The target is a bacterial MORN repeat variant, with the sequence: MGKTCAEVPTPKSTPVKPTELIDGVTIKYHADGQSIWSRGRIIDGEPDGYWEWYRKDGTLKRSGHFNRGESVGEWITYDRDGQPYKRSQKANAAPDTLHKK

The starting binder is a nanobody, numbered sequentially along its chain: ELQLVESGGGLVQAGGSLTVSCAASGDTSRILFMGWSRQAPGKERELVAEINRYGTTRYADTVKGRFTISRDNAKNTLYLQMNSLKPEDTAMYYCAALRVYSSGRTRFHWGQGTQVTVSG

The two are predicted to dock like this:
């Protein structure tokens, strides 16, 4: 009878970025649910290939590549005028591993 | 309002080449990237090539090395050069754009499409 000890806590109200899948591209939004935060492919639950990140005003913030969750290749950070201002090369400089080396 | 109109589709033999074009008109401001999506019968639409506002291109693995995306900003025209075509490339090809509206909303746009049919 007294099976009411299941006051299972509701999940914590941790914000999650709204996400859409459009034409095979995962699009994640800022917390406002309207402004694009990032986009790229997810393969088997991991980011893969080319990804872009954006500021709330829609300007490009960063671009880079993953190989099945691992950051690879050149990563570029852009200023608010859209000009690259920082480039970094991940230690493993392999290109997209979905391409032939 | 942004309008995208594709052209250049048709019937081509396997191993052949074809170029499709997309004319963009209307409000072409605030486009974050453009690309080409395709939808084969019974399949979901998939983005196969893209070019961002700085000229960086990306391709789906199934078309890398065979397809080339390019853009003529003076003519507001996007191109897809398709070489070494295979029957599996048969699809309706849509010009796609990701656009930011003044409200801050971000939305994909597609044109009406142009049919590419690869026989053999």
């Amino acid at each position: 009878m007294g099976k009411t000890c299941a006051e299972v806590p509701t999940p914590k109200s941790t914000p999650v970025k709204p996400t859409e899948l459009i034409d095979g591209v995962t699009i994640k939004y800022h917390a406002d649910g309207q402004s694009i935060w990032s986009r790229g492919r997810i393969i088997d639950g991991e980011p893969d290939g080319y990804w872009e990140w954006y500021r709330k005003d829609g300007t490009l913030k960063r671009s880079g590549h993953f190989n099945r969750g691992e950051s690879v290749g050149e990563w570029i950070t852009y200023d608010r005028d859209g000009q690259p201002y920082k480039r970094s090369q991940k230690a493993n400089a392999a290109p997209d591993t979905l391409h032939k080396k | 309002e942004l309008q995208l109109v594709e052209s250049g589709g048709g019937l081509v033999q396997a191993g052949g080449s074809l170029t499709v074009s997309c004319a963009a008109s209307g409000d072409t401001s605030r486009i974050l990237f453009m690309g080409w999506s395709r939808q084969a019968p019974g399949k979901e639409r998939e983005l196969v090539a893209e070019i961002n506002r700085y000229g960086t291109t990306r391709y789906a693995d199934t078309v890398k090395g065979r397809f080339t995306i390019s853009r003529d900003n003076a003519k507001n025209t996007l191109y897809l050069q398709m070489n070494s075509l295979k029957p599996e490339d048969t699809a309706m090809y849509y010009c796609a754009a990701l656009r930011v509206y003044s409200s801050g909303r971000t939305r994909f746009h597609w044109g009406q499409g142009t049919q590419v049919t690869v026989s053999g």

All structures and binding effects described here are computed predictions, not laboratory measurements.

What happens when the starting binder takes Y54Q and F108G? Its Tyr54, in CDR2, rests on the target's Leu60 and Gly82, while its Phe108, in CDR3, lies against the target's Ile22 and Ile27.

Result: The mutant is predicted to bind worse, so the starting design remains the running best. No reliable pose emerges, but removing two aromatic rings probably uncovers both nonpolar patches.

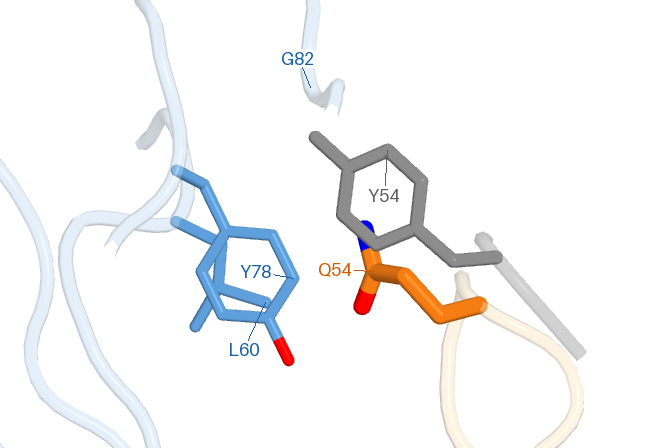
Y54Q near target Leu60, Tyr78 and Gly82, with the old side chain gray, the new one orange and target residues blue. Dashes in these pictures mark polar contacts in a single prediction; the text counts only contacts that most of the models share.

How does the binder fare with L32P and R105G? Its Leu32, in CDR1, contacts the target's Tyr54, and its Arg105, in CDR3, leans on the target's Gln34.

Result: The pair is expected to reduce affinity and is dropped. The new contacts are uncertain. Proline restricts a backbone and glycine loosens it, so either loop might change shape.

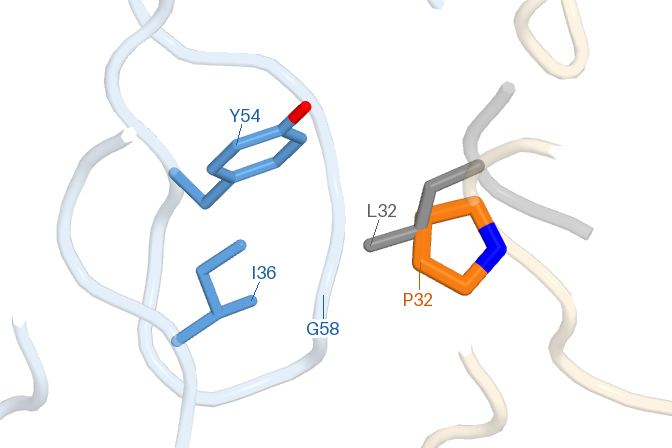
L32P beside target Ile36, Tyr54 and Gly58.

What if CDR1 receives L32Y and F33E? The binder's Leu32 touches the target's Tyr54, and its Phe33 lies against the target's Arg39.

Result: These mutations are predicted to be damaging and are not kept. Glutamate could in principle pair with arginine, but there is no dependable pose to support such a bridge.

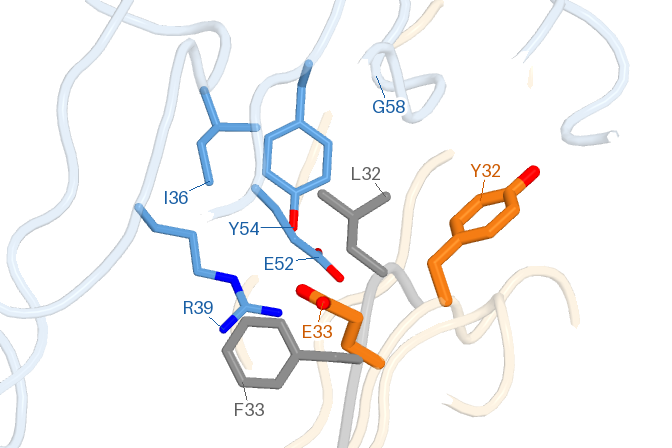
L32Y and F33E overlaid on the earlier pose, near target Arg39 and Tyr54.

What do F33Q and R105L do? They replace the binder's ring against target Arg39 and its arginine against target Gln34.

Result: This mutant is expected to be a weaker binder, leaving the running best unchanged. Its placement is unresolved. An aromatic face suits arginine's flat, charged end, so losing the ring may contribute.

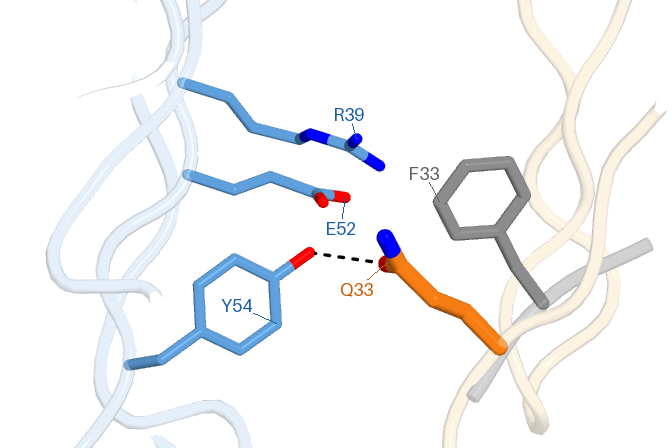
F33Q with target Arg39, Glu52 and Tyr54.

How do F33R and N52S affect the binder? Its Phe33 meets target Arg39, and its Asn52, in CDR2, hydrogen-bonds to target Tyr50 and Glu52.

Result: The mutant is predicted to bind worse and is set aside. No convincing complex appears. The new arginine might repel target Arg39, and serine may be too short to reach asparagine's partners.

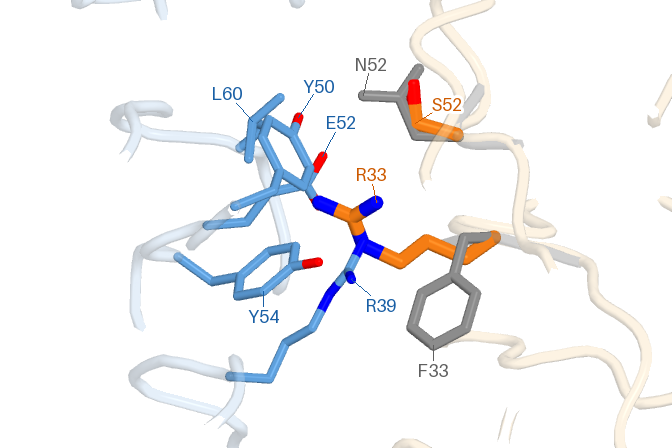
F33R and N52S on the earlier pose, near target Arg39, Tyr50 and Glu52.

What follows from F33D and S103Q? The binder's Phe33 sits against target Arg39, whereas its Ser103, in CDR3, only grazes target Gln34.

Result: Affinity is expected to fall, and neither mutation stays. The binding geometry is uncertain, but an acid opposite the target's arginine again brings no net benefit in the pairing tried.

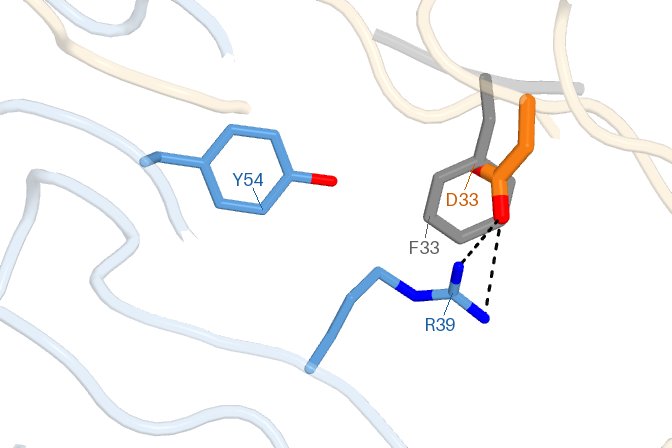
F33D next to target Arg39 and Tyr54.

What about N52R with T106Y? The binder's Asn52 bonds to target Tyr50 and Glu52. Its Thr106, in CDR3, pairs backbone to backbone with target Gln34, also hydrogen-bonds to the backbones of target Gln34 and Ile36, and rests on that isoleucine.

Result: The combination is predicted to be damaging and is discarded. It yields no trustworthy pose. Both replacements are much larger and could crowd closely fitted sites.

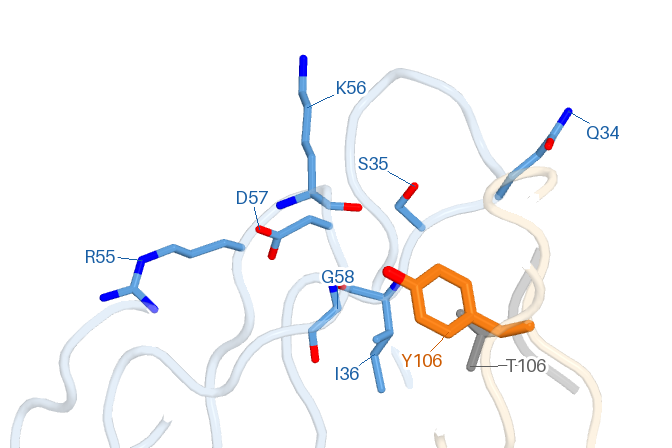
T106Y on the earlier pose, near target Gln34, Ile36 and Lys56.

How do N52K and T106S compare with the running best? The binder's Asn52 hydrogen-bonds to target Tyr50 and Glu52, and its Thr106 holds target Gln34 and Ile36.

Result: A weaker binder is expected, so the starting design stays. The contacts cannot be read reliably. Serine keeps threonine's hydroxyl but lacks its methyl group, while lysine cannot reproduce asparagine's bonding pattern. Either difference could matter.

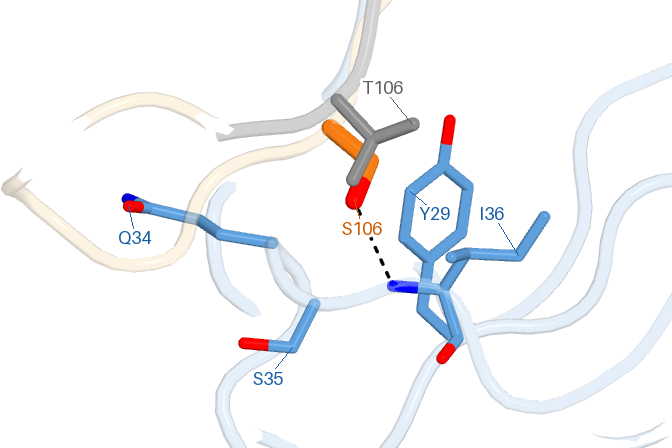
T106S among target Tyr29, Gln34, Ser35 and Ile36.

What comes of M34I and T56G? The binder's Met34, in CDR1, has no lasting contact with the target, and its Thr56, in CDR2, rests on target Tyr50.

Result: The mutant is predicted to bind far better and becomes the running best. Neither new residue touches the target consistently, so direct contacts do not explain the gain. The loops may settle differently, but neither mutation can be credited alone.

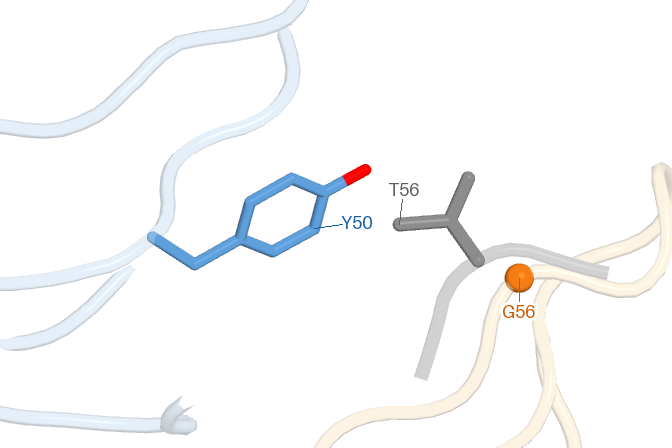
T56G beside target Tyr50.

What happens when F33M and G56A are added? The binder's Phe33 contacts target Arg39, while its Gly56 has no regular partner on the target.

Result: The additions are expected to reduce affinity and are not kept. The binder's Met33 still meets target Arg39 and its Ala56 makes no lasting contact, but its Leu32 loses a contact with target Ile36. Flexible methionine may support this patch less well than a ring.

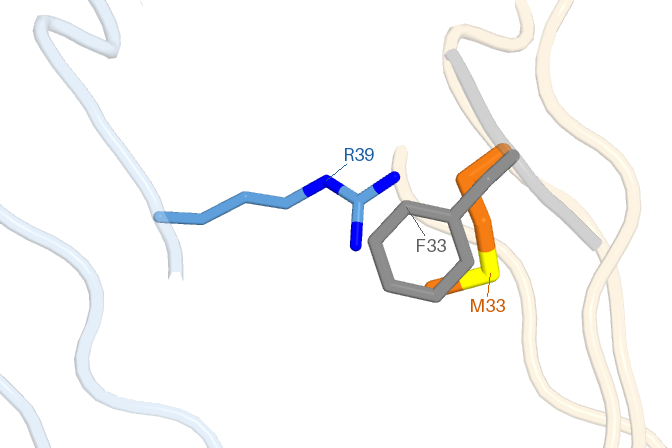
F33M against target Arg39.

How does F33M behave alongside T106I? The binder's Phe33 lies on target Arg39, and its Thr106 hydrogen-bonds to the target backbone at Gln34 and Ile36.

Result: This mutant is predicted to bind far worse, and the running best stands. No clear pose is found. Isoleucine lacks threonine's hydroxyl, a possible cost on top of the missing ring.

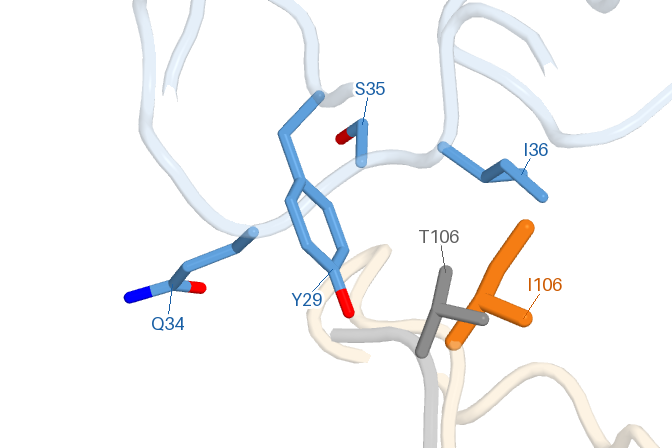
T106I on the earlier pose, with target Tyr29, Gln34 and Ile36.

What if T106I comes with T28I instead? The binder's Thr28, in CDR1, has no persistent target contact, while its Thr106 engages target Gln34 and Ile36.

Result: The pair is predicted to be highly damaging and is dropped. Without a reliable complex the cause is unclear, though the mutation shared with the previous mutant suggests that isoleucine at 106 fits poorly in this version of the binder.

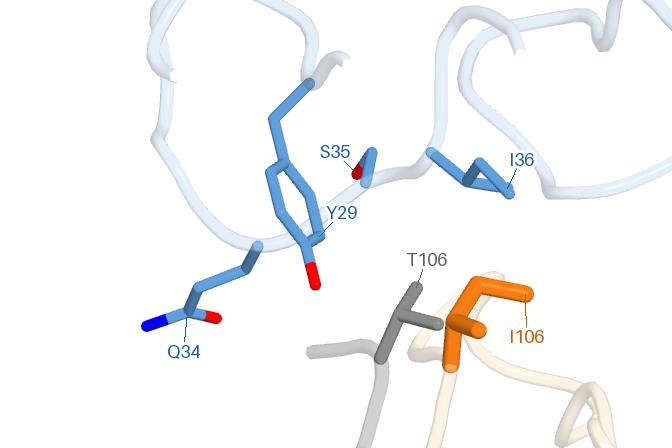
T106I near target Tyr29, Gln34, Ser35 and Ile36.

And what if T106I comes with L98G? The binder's Leu98, in CDR3, brushes target Ile27 and Ile36, and its Thr106 contacts the same Ile36 as well as target Gln34.

Result: These mutations are expected to enhance affinity, and both join the running best. The pose shifts. The binder's Ile106 nestles against target Tyr29 and Ile36 and keeps the backbone pairing with target Gln34, while its Gly98 makes no lasting contact.

Elsewhere, the binder's Tyr54 and Arg58 gain hydrogen bonds to the backbones of target Leu60 and Tyr50, respectively. Its Arg58 also nears the like-charged target Arg39, and its Leu32 leaves target Ile36. Removing the leucine at 98 may make room for isoleucine to settle, which would explain why T106I fares differently here.

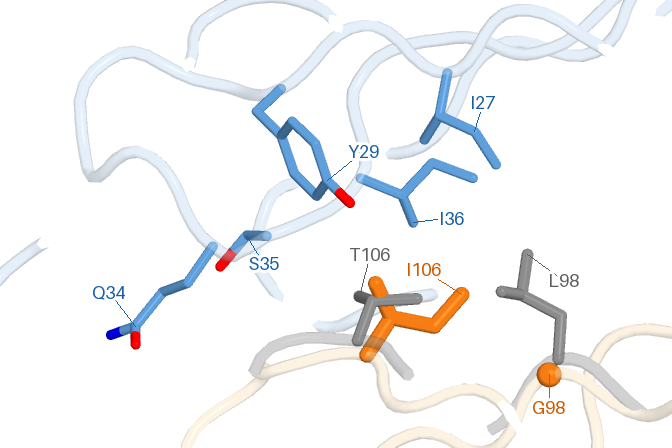
T106I and L98G with target Ile27, Tyr29, Gln34 and Ile36.

What do I106N and R107P do to CDR3? The binder's Ile106 touches target Tyr29 and Ile36 and pairs with the backbone of target Gln34. Its Arg107 has no consistent target contact.

Result: A much weaker binder is expected, so neither is retained. The binder's Asn106 has no stable contact, and its Pro107 only skims target Tyr29. Its Gly104, Arg105 and Trp110 lose interactions with target Ser35, Gln34 and Asp23, respectively, although its Phe33 reaches target Ile36. A polar side chain followed by proline probably unseats the loop.

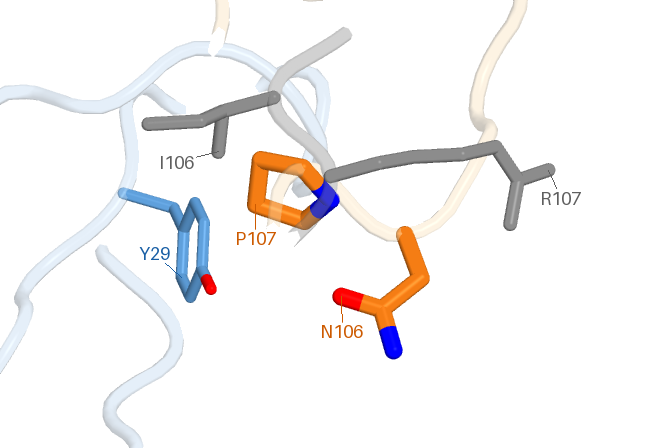
I106N and R107P near target Tyr29, with the old binder overlaid on the new pose.

How does the design respond to N52V and I106L? The binder's Asn52 bonds to target Tyr50 and Glu52, and its Ile106 contacts target Tyr29, Gln34 and Ile36.

Result: The mutant is predicted to bind worse and is set aside. The binder's Val52 touches the same partners without hydrogen bonds, and its Leu106 keeps only target Ile36. Its Tyr54 loses the bond to target Leu60 and its Arg58 a salt bridge with target Glu52, although its Glu50 no longer sits near that like charge. Both polarity at 52 and shape at 106 may matter.

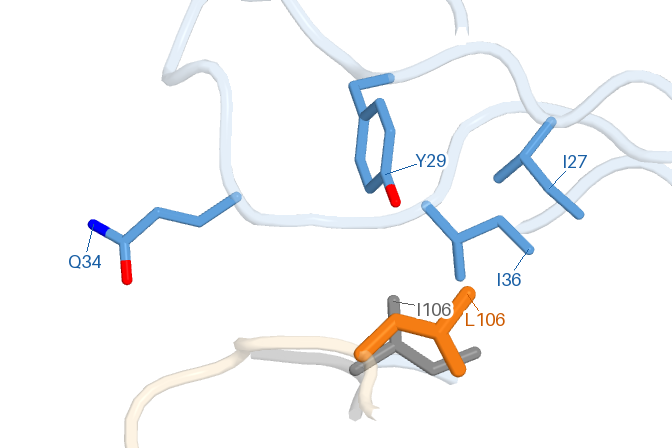
I106L among target Ile27, Tyr29, Gln34 and Ile36.

What is the effect of N52R with R105Y? The binder's Asn52 bonds to target Tyr50 and Glu52, while its Arg105 both leans on and hydrogen-bonds to target Gln34.

Result: The pair is expected to reduce affinity sharply and is discarded. The pose is unresolved. Despite the target's nearby glutamate, arginine may be too long for position 52, though the change at 105 could also be responsible.

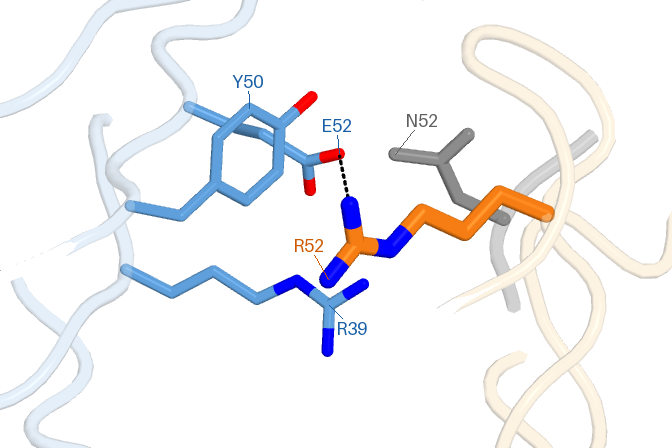
N52R beside target Arg39, Tyr50 and Glu52.

What happens with L32N and F33Q in CDR1? The binder's Leu32 and Phe33 rest on target Tyr54 and Arg39, respectively.

Result: The mutations are predicted to be severely damaging, leaving the running best unchanged. No dependable arrangement emerges. Two amides, which are costly to remove from water, probably substitute poorly for nonpolar side chains here.

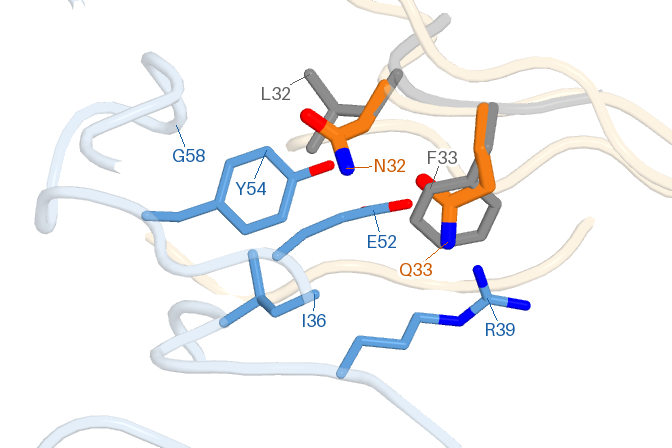
L32N and F33Q on the earlier pose, near target Ile36, Arg39 and Tyr54.

How do F33Y and Y54S fare? The binder's Phe33 meets target Arg39, and its Tyr54 covers target Leu60 and Gly82 while bonding to that leucine's backbone.

Result: This mutant is predicted to bind far worse and is not carried forward. Its contacts are uncertain. Serine probably cannot fill the space tyrosine leaves, and the added hydroxyl at 33 may carry its own cost.

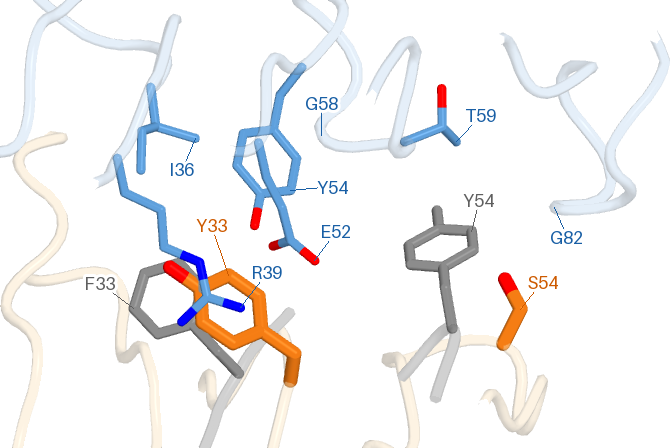
F33Y and Y54S with target Arg39, Tyr54 and Gly82.

What comes of G56V and V100Q? The binder's Gly56 now lightly touches target Tyr50, and its Val100, in CDR3, has no lasting target contact.

Result: The pair is predicted to be advantageous and enters the running best. The binder's Val56 rests on target Tyr50, and its Gln100 hydrogen-bonds to the backbones of target Lys56 and Gly58. Its Leu32 and Phe33 gain contacts with target Gly58 and Ile36, respectively.

In exchange, the binder's Asn52 and Arg58 lose hydrogen bonds to target Tyr50, and its Gly104 loses one to target Ser35. The new contacts presumably outweigh these losses, though each mutation's share is unknown.

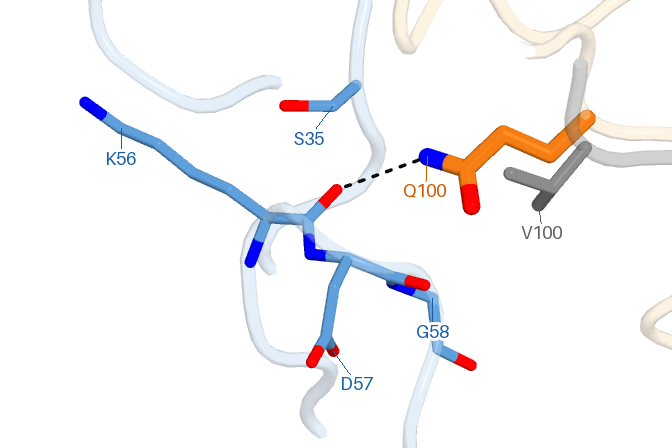
V100Q near target Ser35, Lys56, Asp57 and Gly58.

The best design overall carries M34I, T56V, L98G, V100Q and T106I relative to the start, and is predicted to bind far better, with a confidently modelled interface. Its sequence is: ELQLVESGGGLVQAGGSLTVSCAASGDTSRILFIGWSRQAPGKERELVAEINRYGVTRYADTVKGRFTISRDNAKNTLYLQMNSLKPEDTAMYYCAAGRQYSSGRIRFHWGQGTQVTVSG

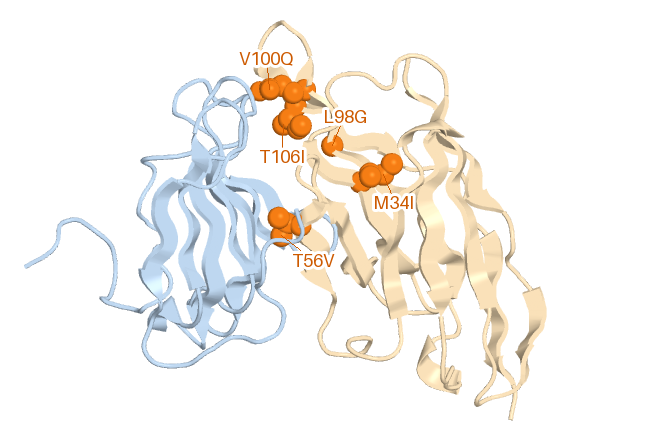
The whole final complex, with the target pale blue, the binder pale orange and side chains that differ from the start as orange spheres.

What does this target want from a binder?

The predictions favor nonpolar and aromatic side chains over its exposed strands and adjoining loops. The binder places Leu32 on target Tyr54, Phe33 on target Ile36 and Arg39, Tyr54 on target Leu60 and Gly82, and Phe108 on target Ile22 and Ile27. Its Ile106 suits target Tyr29 and Ile36, but is favored only alongside Gly98. Its Ile34 and Val56 each arrive with another mutation, so their separate value is uncertain.

Polar contacts complete the modelled interface. The binder's Asn52 and Arg58 engage target Glu52, its Glu50 and Asp61 pair with target Arg39 and Arg41, and its Gln100 and the backbone at 106 bond to target loop backbones. Its framework residues Ser37, Arg45, Leu47 and Trp110, never varied, surround target Asp23.

The predictions disfavor mutants that replace the binder's Leu32, Phe33 or Asn52, even with a seemingly complementary charge, strip the rings from 54 or 108, or put asparagine and proline at 106 and 107. Because all mutations come in pairs, these warnings apply most firmly to the combinations tried.